The target is a DUF6894 domain-containing protein from Mesorhizobium sp., possibly just one domain of it. Its site spans a helix, neighboring strands and loops, with hydrophobic side chains flanked by acidic ones.

Target sequence: MPKYFFDFSDTGESSPDEAGTELASFEAAKAEAVRSLIEMTAEVPLGGTHRELTMSVRDESGRNLAQAVITFEVRVLD

The binder is a 70-residue minibinder that lays its first helix across this site.

Starting sequence: MTREEIEELLRIVRRLLRRARIQGWEIARNYARNGGGSNEEAYERAMAEVDDTIRGLEELEEALEEMLRQ

In silico complex, binder last:
């Protein structure tokens, strides 16, 4: 079963996945990245007026295959 | 349990491990950004809880992997 790595980033700073996860396909890896990213929104402080969280899928050769992204922006209205 | 059921549990455990490791990274990053030492006891307690969670999940992962080897 192919192994994929899920690297997390929070507004430009990254936490690489060194363990990896065996998943049946690239489509499964994309779904897992989305699910993991959504779950992490409950675990991080959401301060500031702009935030960018990403979960990137990397294969065993080190190639970046896909990236799930969540951003939010708080705009103060006049 | 079937091999498929064990493999599904392994996927769940590995997902929880990934989340716990990222949680630890965020805690350490937040502590460092706040000057370190200013709330050391709360930081140490939070990291100890994350480390304990990781250790427990790693034990479960190994047990499931052993079941697949048999």
């Amino acid at each position: 079963m192919p192994k994929y790595f899920f690297d997390f980033s929070d507004t430009g700073e990254s936490s690489p996945d060194e363990a990896g996860t065996e998943l049946a396909s690239f489509e499964a890896a994309k779904a897992e990245a989305v699910r993991s990213l959504i779950e992490m929104t409950a675990e991080v402080p959401l301060g500031g007026t702009h935030r960018e969280l990403t979960m990137s899928v990397r294969d065993e050769s080190g190639r970046n295959l896909a990236q799930a992204v969540i951003t939010f922006e708080v705009r103060v209205l006049d | 349990m079937t091999r498929e059921e064990i493999e599904e549990l392994l996927r769940i455990v590995r997902r929880l491990l990934r989340r716990a490791r990222i949680q630890g990274w965020e805690i350490a990053r937040n502590y460092a950004r706040n000057g370190g030492g200013s709330n050391e006891e709360a930081y140490e307690r939070a990291m100890a809880e994350v480390d304990d969670t990781i250790r427990g999940l790693e034990e479960l992962e190994e047990a499931l992997e052993e079941m697949l080897r048999q």

All structures and binding changes here are computational predictions, not experimental observations. Each mutant is built on the current lead, initially the starting design, and compared with it.

## Glu26Tyr

Binder Glu26 rests against target Phe8 and Asp10, close to the latter's negative charge. With Glu26Tyr in place, the binder is predicted to bind more tightly. The tyrosine keeps both neighbors, hydrogen-bonds to Asp10 and reaches target Val44 and Pro45. Relieved repulsion and added packing probably outweigh some contacts lost by binder Arg29. This mutant becomes the current lead.

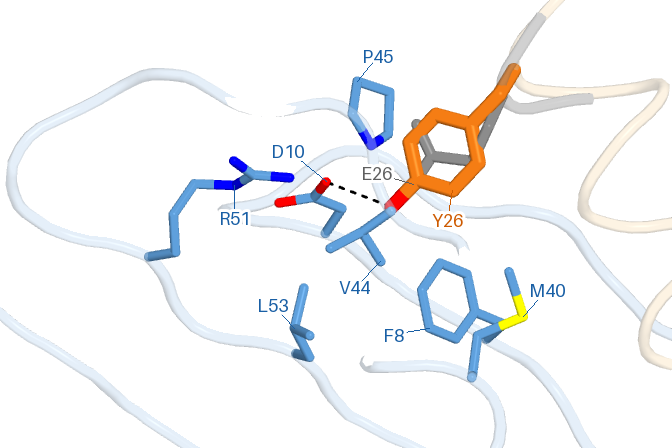
Glu26Tyr, with the old side chain gray, the new one orange, and target residues including Phe8, Asp10, Val44 and Pro45 blue. Only one of the repeated predictions is pictured each time, with dashes for its possible hydrogen bonds; the description keeps to bonds found in a majority of the models.

## Arg11Asn

Binder Arg11 leans on target Leu23, in a loop. The Arg11Asn variant's modelled grip is about the same as before. Asparagine only grazes target Glu22 and Leu23, suggesting that this packing contributes little. The current lead keeps Arg11.

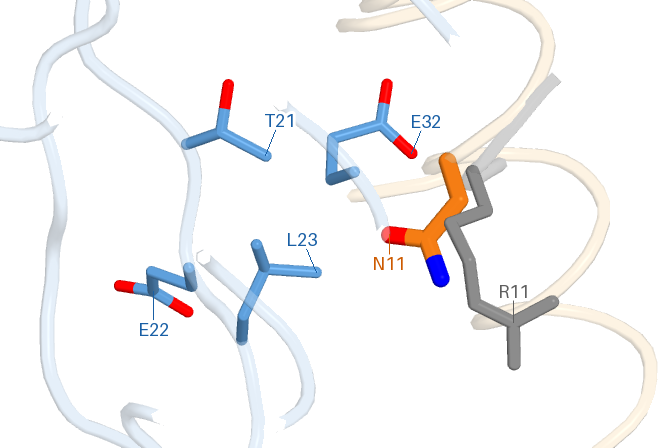
Arg11Asn beside target Thr21, Glu22, Leu23 and Glu32.

## Trp25His

Binder Trp25 lies across target strand residues Phe8, Glu13, Ser14 and Ser15. The Trp25His form is predicted to grip less tightly. Histidine retains only Ser15, adding a hydrogen bond there, and binder Arg29 loses its salt bridge to target Asp10. New backbone hydrogen bonds elsewhere apparently cannot replace the broad indole ring, so Trp25 stays.

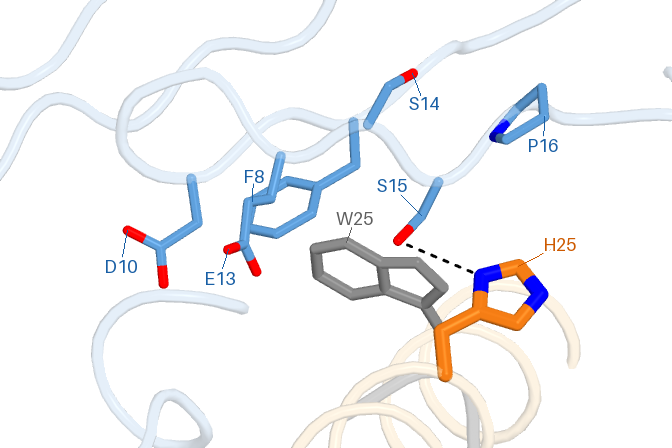
Trp25His with target Phe8, Asp10 and Glu13 through Pro16.

## Arg18Asn

Binder Arg18 packs against target Phe6 and Met55, hydrogen-bonds to Thr21 and Ser36, and pairs with Glu32. Once Arg18Asn is made, computed binding is far looser. Asparagine merely brushes Phe6 and Met55, and probably lacks the reach and charge to engage the polar partners. The edit is dropped.

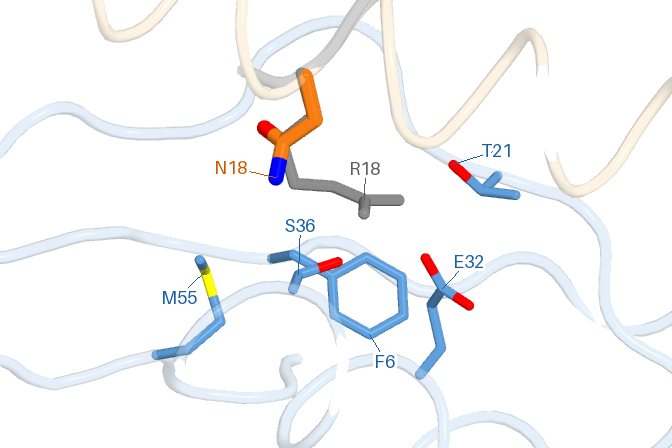
Arg18Asn among target Phe6, Thr21, Glu32, Ser36 and Met55.

## Arg29Asp

Binder Arg29 forms salt bridges with target Asp10 and Glu13. The Arg29Asp variant's predicted grip is much looser. Aspartate finds no stable partner, and its negative charge is presumably repelled by the acidic pair. Arg29 is retained.

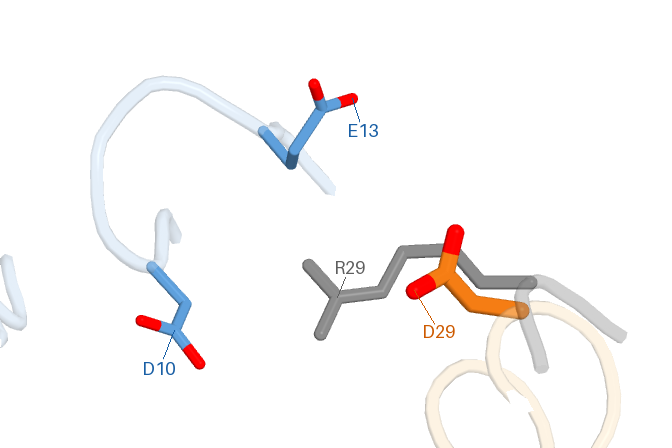
Arg29Asp opposite target Asp10 and Glu13.

## Arg14Ala and Gln23Ile

Binder Arg14 contacts target Thr21, while binder Gln23 just reaches target Glu43. The form carrying Arg14Ala and Gln23Ile is expected to grip more tightly. Ala14 has only a light touch on Thr21, and Ile23 settles against Glu43. Better packing or alanine's preference for helices could help, but neither edit is tested alone. Both pass into the current lead.

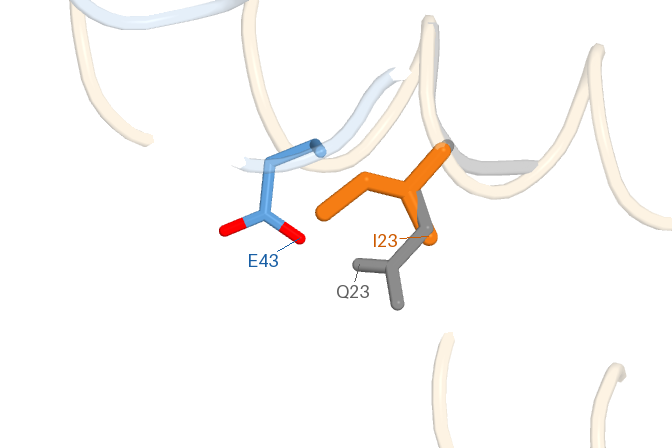
Gln23Ile next to target Glu43.

## Leu16Arg

Binder Leu16 sits on the first helix without a persistent target contact. With Leu16Arg, the binder is predicted to bind more tightly. Arg16 makes no lasting contact either, although neighboring Arg15 gains packing against target Ser36 and a salt bridge to Glu39. Extra positive charge may suit this acidic site, but the contacts do not settle the cause. The edit joins the current lead.

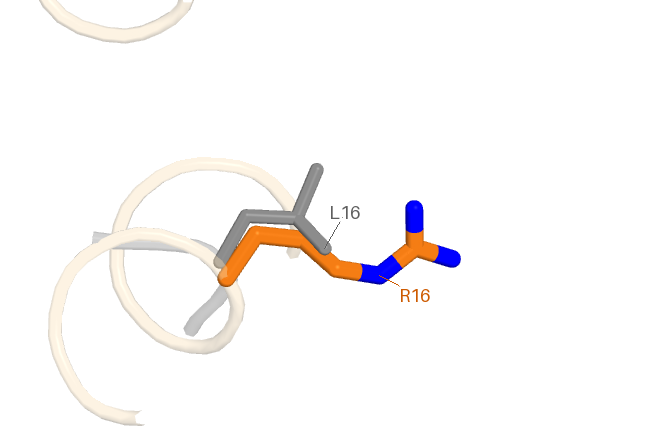
Leu16Arg, with no target residue close enough to be drawn.

## Arg18Asn on the updated lead

Binder Arg18 still engages target Phe6, Thr21, Glu32, Ser36 and Met55. Here the Arg18Asn variant's computed grip is looser than the current lead's. Asparagine only skims target Phe6, Asp17 and Met55, so the lost polar network and packing again seem responsible. Arg18 stays.

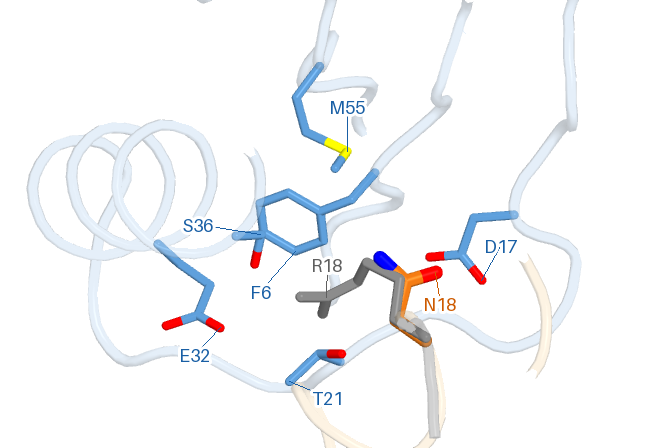
Arg18Asn with target Phe6, Asp17, Thr21, Glu32, Ser36 and Met55.

## Ile22Val

Binder Ile22 sits against the hydrophobic target residues Phe8 and Met40. The Ile22Val form is modelled to grip about as tightly. Valine keeps both contacts, so the missing methyl group appears dispensable. The current lead is unchanged.

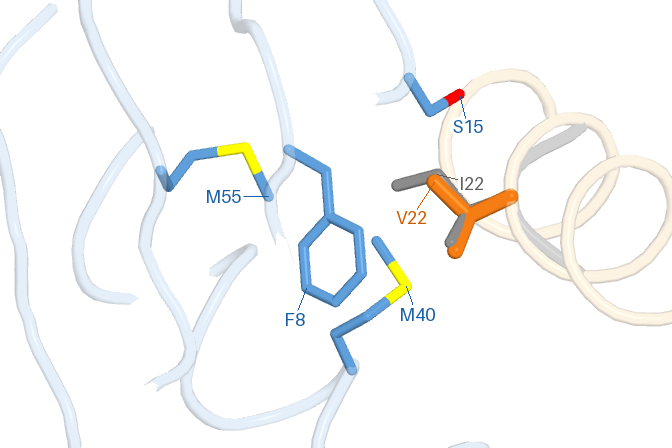
Ile22Val near target Phe8, Ser15, Met40 and Met55.

## Arg15Glu

Binder Arg15 bridges to Glu32 and Glu39 on the target helix, while touching Ser36 and the like-charged Arg35. Once Arg15Glu is introduced, predicted binding is looser. Both bridges disappear, and the new carboxylate lies near Glu39, making repulsion a likely cause. The edit is set aside.

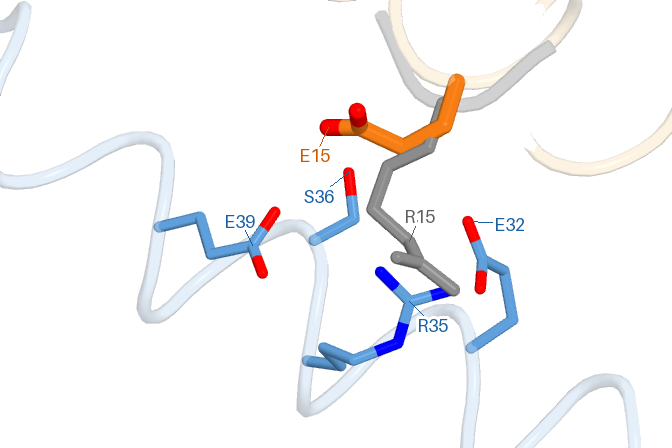
Arg15Glu facing target Glu32, Arg35, Ser36 and Glu39.

## Arg19Asn and Arg21Leu

Binder Arg19 lies along target Met40 and Glu43, and binder Arg21 grazes target Ala19. With Arg19Asn and Arg21Leu together, the modelled grip is far looser. Asn19 keeps only Met40, and Leu21 has no regular partner. Binder Arg18 also loses target Met55, and binder Arg29 its bridge to target Asp10. This mutant alone cannot apportion the loss, and neither edit is kept.

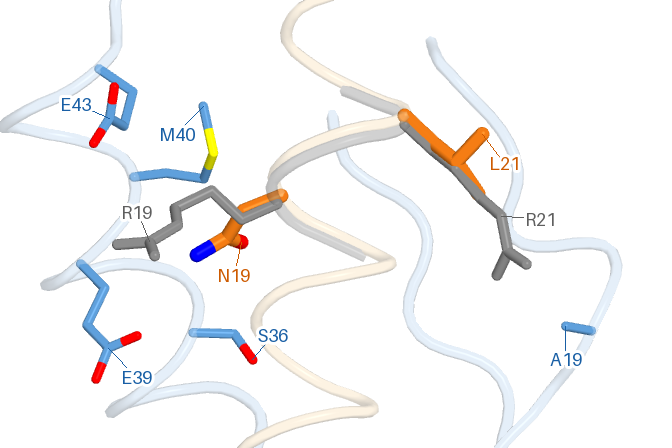
Arg19Asn and Arg21Leu with target residues including Ala19, Met40 and Glu43.

## Ile22Phe

Binder Ile22 contacts target Phe8 and Met40. The Ile22Phe form is predicted to grip far less tightly. The ring adds contacts with target Ser15 and Met55, but binder Arg18 loses Met55, and binder Arg15 loses target Ser36 and Glu39. Since valine is tolerated, the likely trouble is excess bulk disturbing how the helix sits. Ile22 remains.

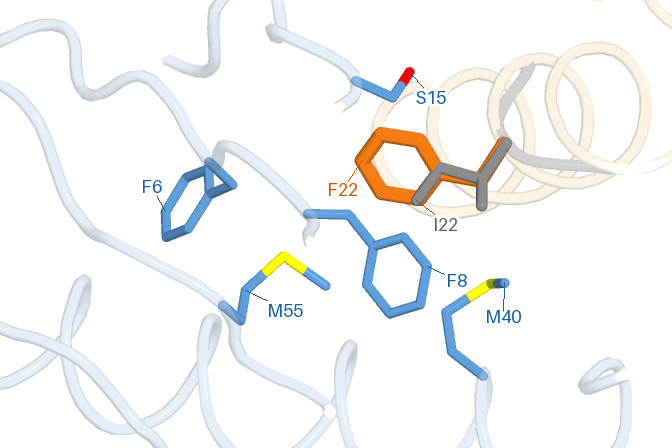
Ile22Phe among target Phe6, Phe8, Ser15, Met40 and Met55.

## Arg19Asn

Binder Arg19, resting on target Met40 and Glu43, now changes alone. With Arg19Asn in place, the binder is expected to bind more loosely. Asparagine, probably too short, misses Glu43, and binder Arg18 again loses target Met55. The loss is smaller than the double mutant's, suggesting that Arg21Leu added to the cost there. Arg19 is kept.

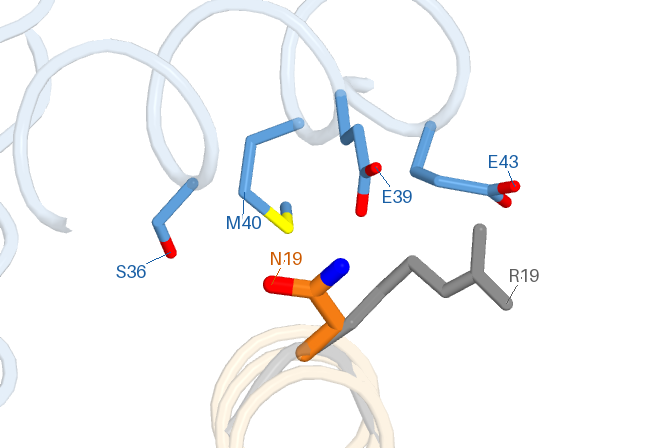
Arg19Asn beside target Ser36, Glu39, Met40 and Glu43.

## Arg15Ser and Trp25His

Binder Arg15 pairs with target Glu32 and Glu39, while binder Trp25 covers target Phe8 and Glu13 through Ser15. The computed grip of the Arg15Ser and Trp25His variant is much looser. Serine hydrogen-bonds to Glu32 and Glu39, histidine holds only target Ser15, and binder Arg29 loses its bridge to target Asp10. Trp25His hurt an earlier lead and probably contributes, but the serine's share is not isolated. Both edits are dropped.

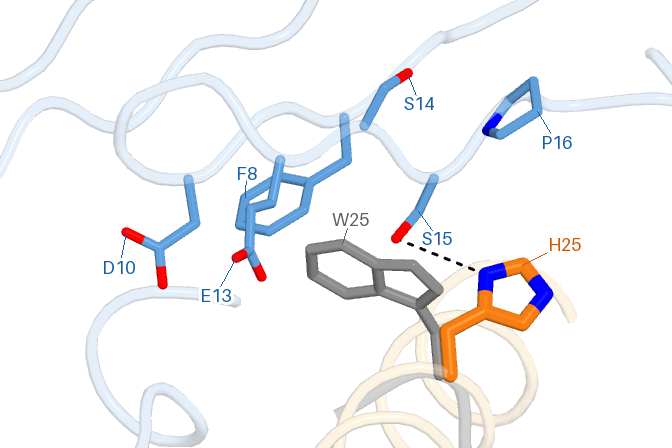
Trp25His near target Phe8, Asp10 and Glu13 through Pro16.

## Arg29His

Binder Arg29 bridges target Asp10 and Glu13, despite lying near target Arg51. The Arg29His form is modelled to grip less tightly. Histidine offers just a hydrogen bond to Glu13, and binder Arg15 loses target Ser36 and Glu39. A shorter, mostly neutral side chain seems a poorer match for two carboxylates. Arg29 stays.

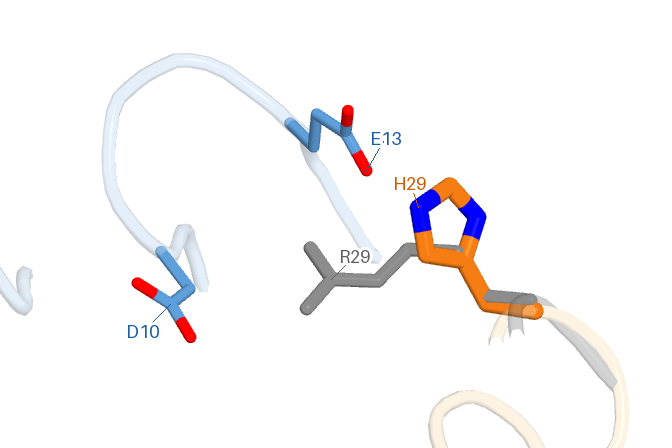
Arg29His with target Asp10 and Glu13.

## Trp25Leu

Binder Trp25 spreads over target Phe8, Glu13, Ser14 and Ser15. Once Trp25Leu is made, predicted binding is far looser. Leucine touches only Ser15, and binder Arg29 loses both salt bridges. Hydrophobicity alone appears insufficient: the large, flat ring may both cover the strands and help position Arg29. The edit is not carried forward.

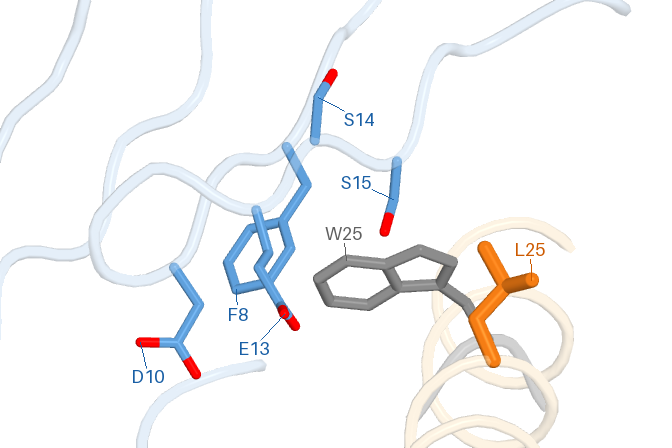
Trp25Leu against target Phe8, Asp10 and Glu13 through Ser15.

## Arg15Trp

Binder Arg15 meets Glu32, Arg35, Ser36 and Glu39 on the target helix. The Arg15Trp variant's expected grip is looser than before. Tryptophan packs along that helix and hydrogen-bonds to Glu39, but binder Arg18 loses its hydrogen bonds to target Thr21 and Ser36 and its contact with Met55. The bulky ring plausibly unsettles a more valuable neighbor, and the current lead stands.

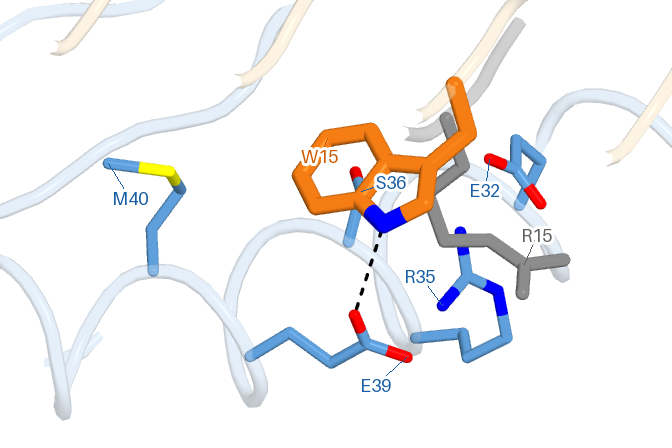
Arg15Trp alongside target Glu32, Arg35, Ser36, Glu39 and Met40.

## Arg15Ala

Arg15Ala replaces the binder side chain that bridges target Glu32 and Glu39. This form is predicted to grip about as tightly as the current lead. Alanine scarcely reaches Glu32, but binder Arg11 now forms a salt bridge with it, perhaps compensating. The glutamate and tryptophan penalties therefore probably reflect added negative charge and bulk more than lost bridges. The current lead keeps Arg15.

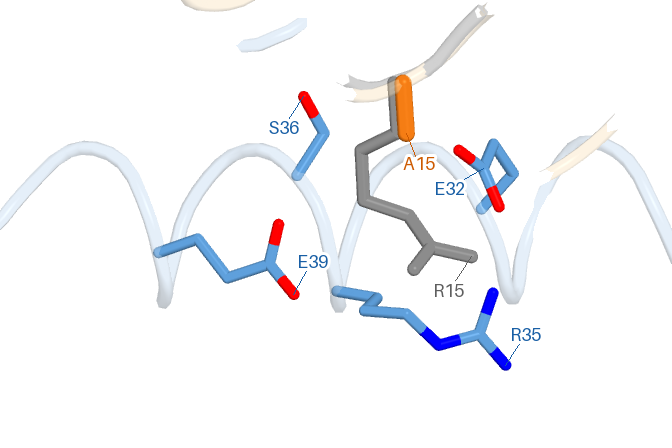
Arg15Ala opposite target Glu32, Arg35, Ser36 and Glu39.

## What the target wants

The best design carries Glu26Tyr, Arg14Ala, Gln23Ile and Leu16Arg. It is predicted to bind far more tightly than the start, with a confidently modelled interface.

Final sequence: MTREEIEELLRIVARRLRRARIIGWYIARNYARNGGGSNEEAYERAMAEVDDTIRGLEELEEALEEMLRQ

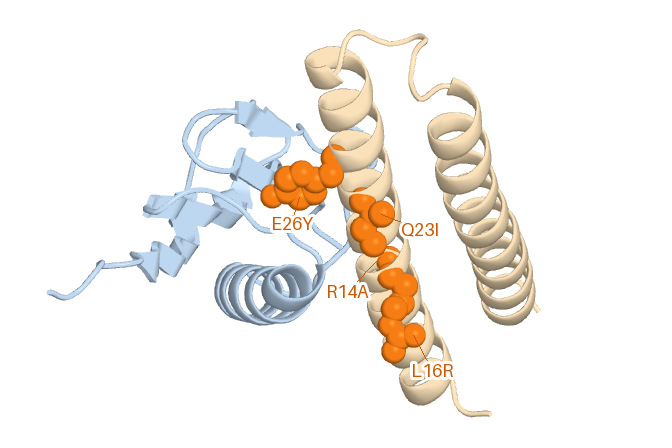
The final complex, with the target pale blue, the binder pale orange and side chains that differ from the start as orange spheres.

The predictions favor a helix that gathers three side chains around target Phe8: a compact isoleucine or valine at binder position 22, a broad tryptophan at 25, and tyrosine in preference to glutamate at 26. Long arginines flank them. Binder Arg18 joins packing to a polar network involving target Glu32, binder Arg19 reaches across target Met40 and Glu43, and binder Arg29 pairs with target Asp10 and Glu13.

Binder Ala14 and Ile23 are favored as a pair, and Arg16 helps without a steady contact. Position 11 tolerates asparagine and position 15 alanine, so a modelled contact need not be an essential one. The predictions argue against acidic residues at 15 or 29, bulky aromatics at 15 or 22, and smaller side chains at 18, 19, 25 or 29.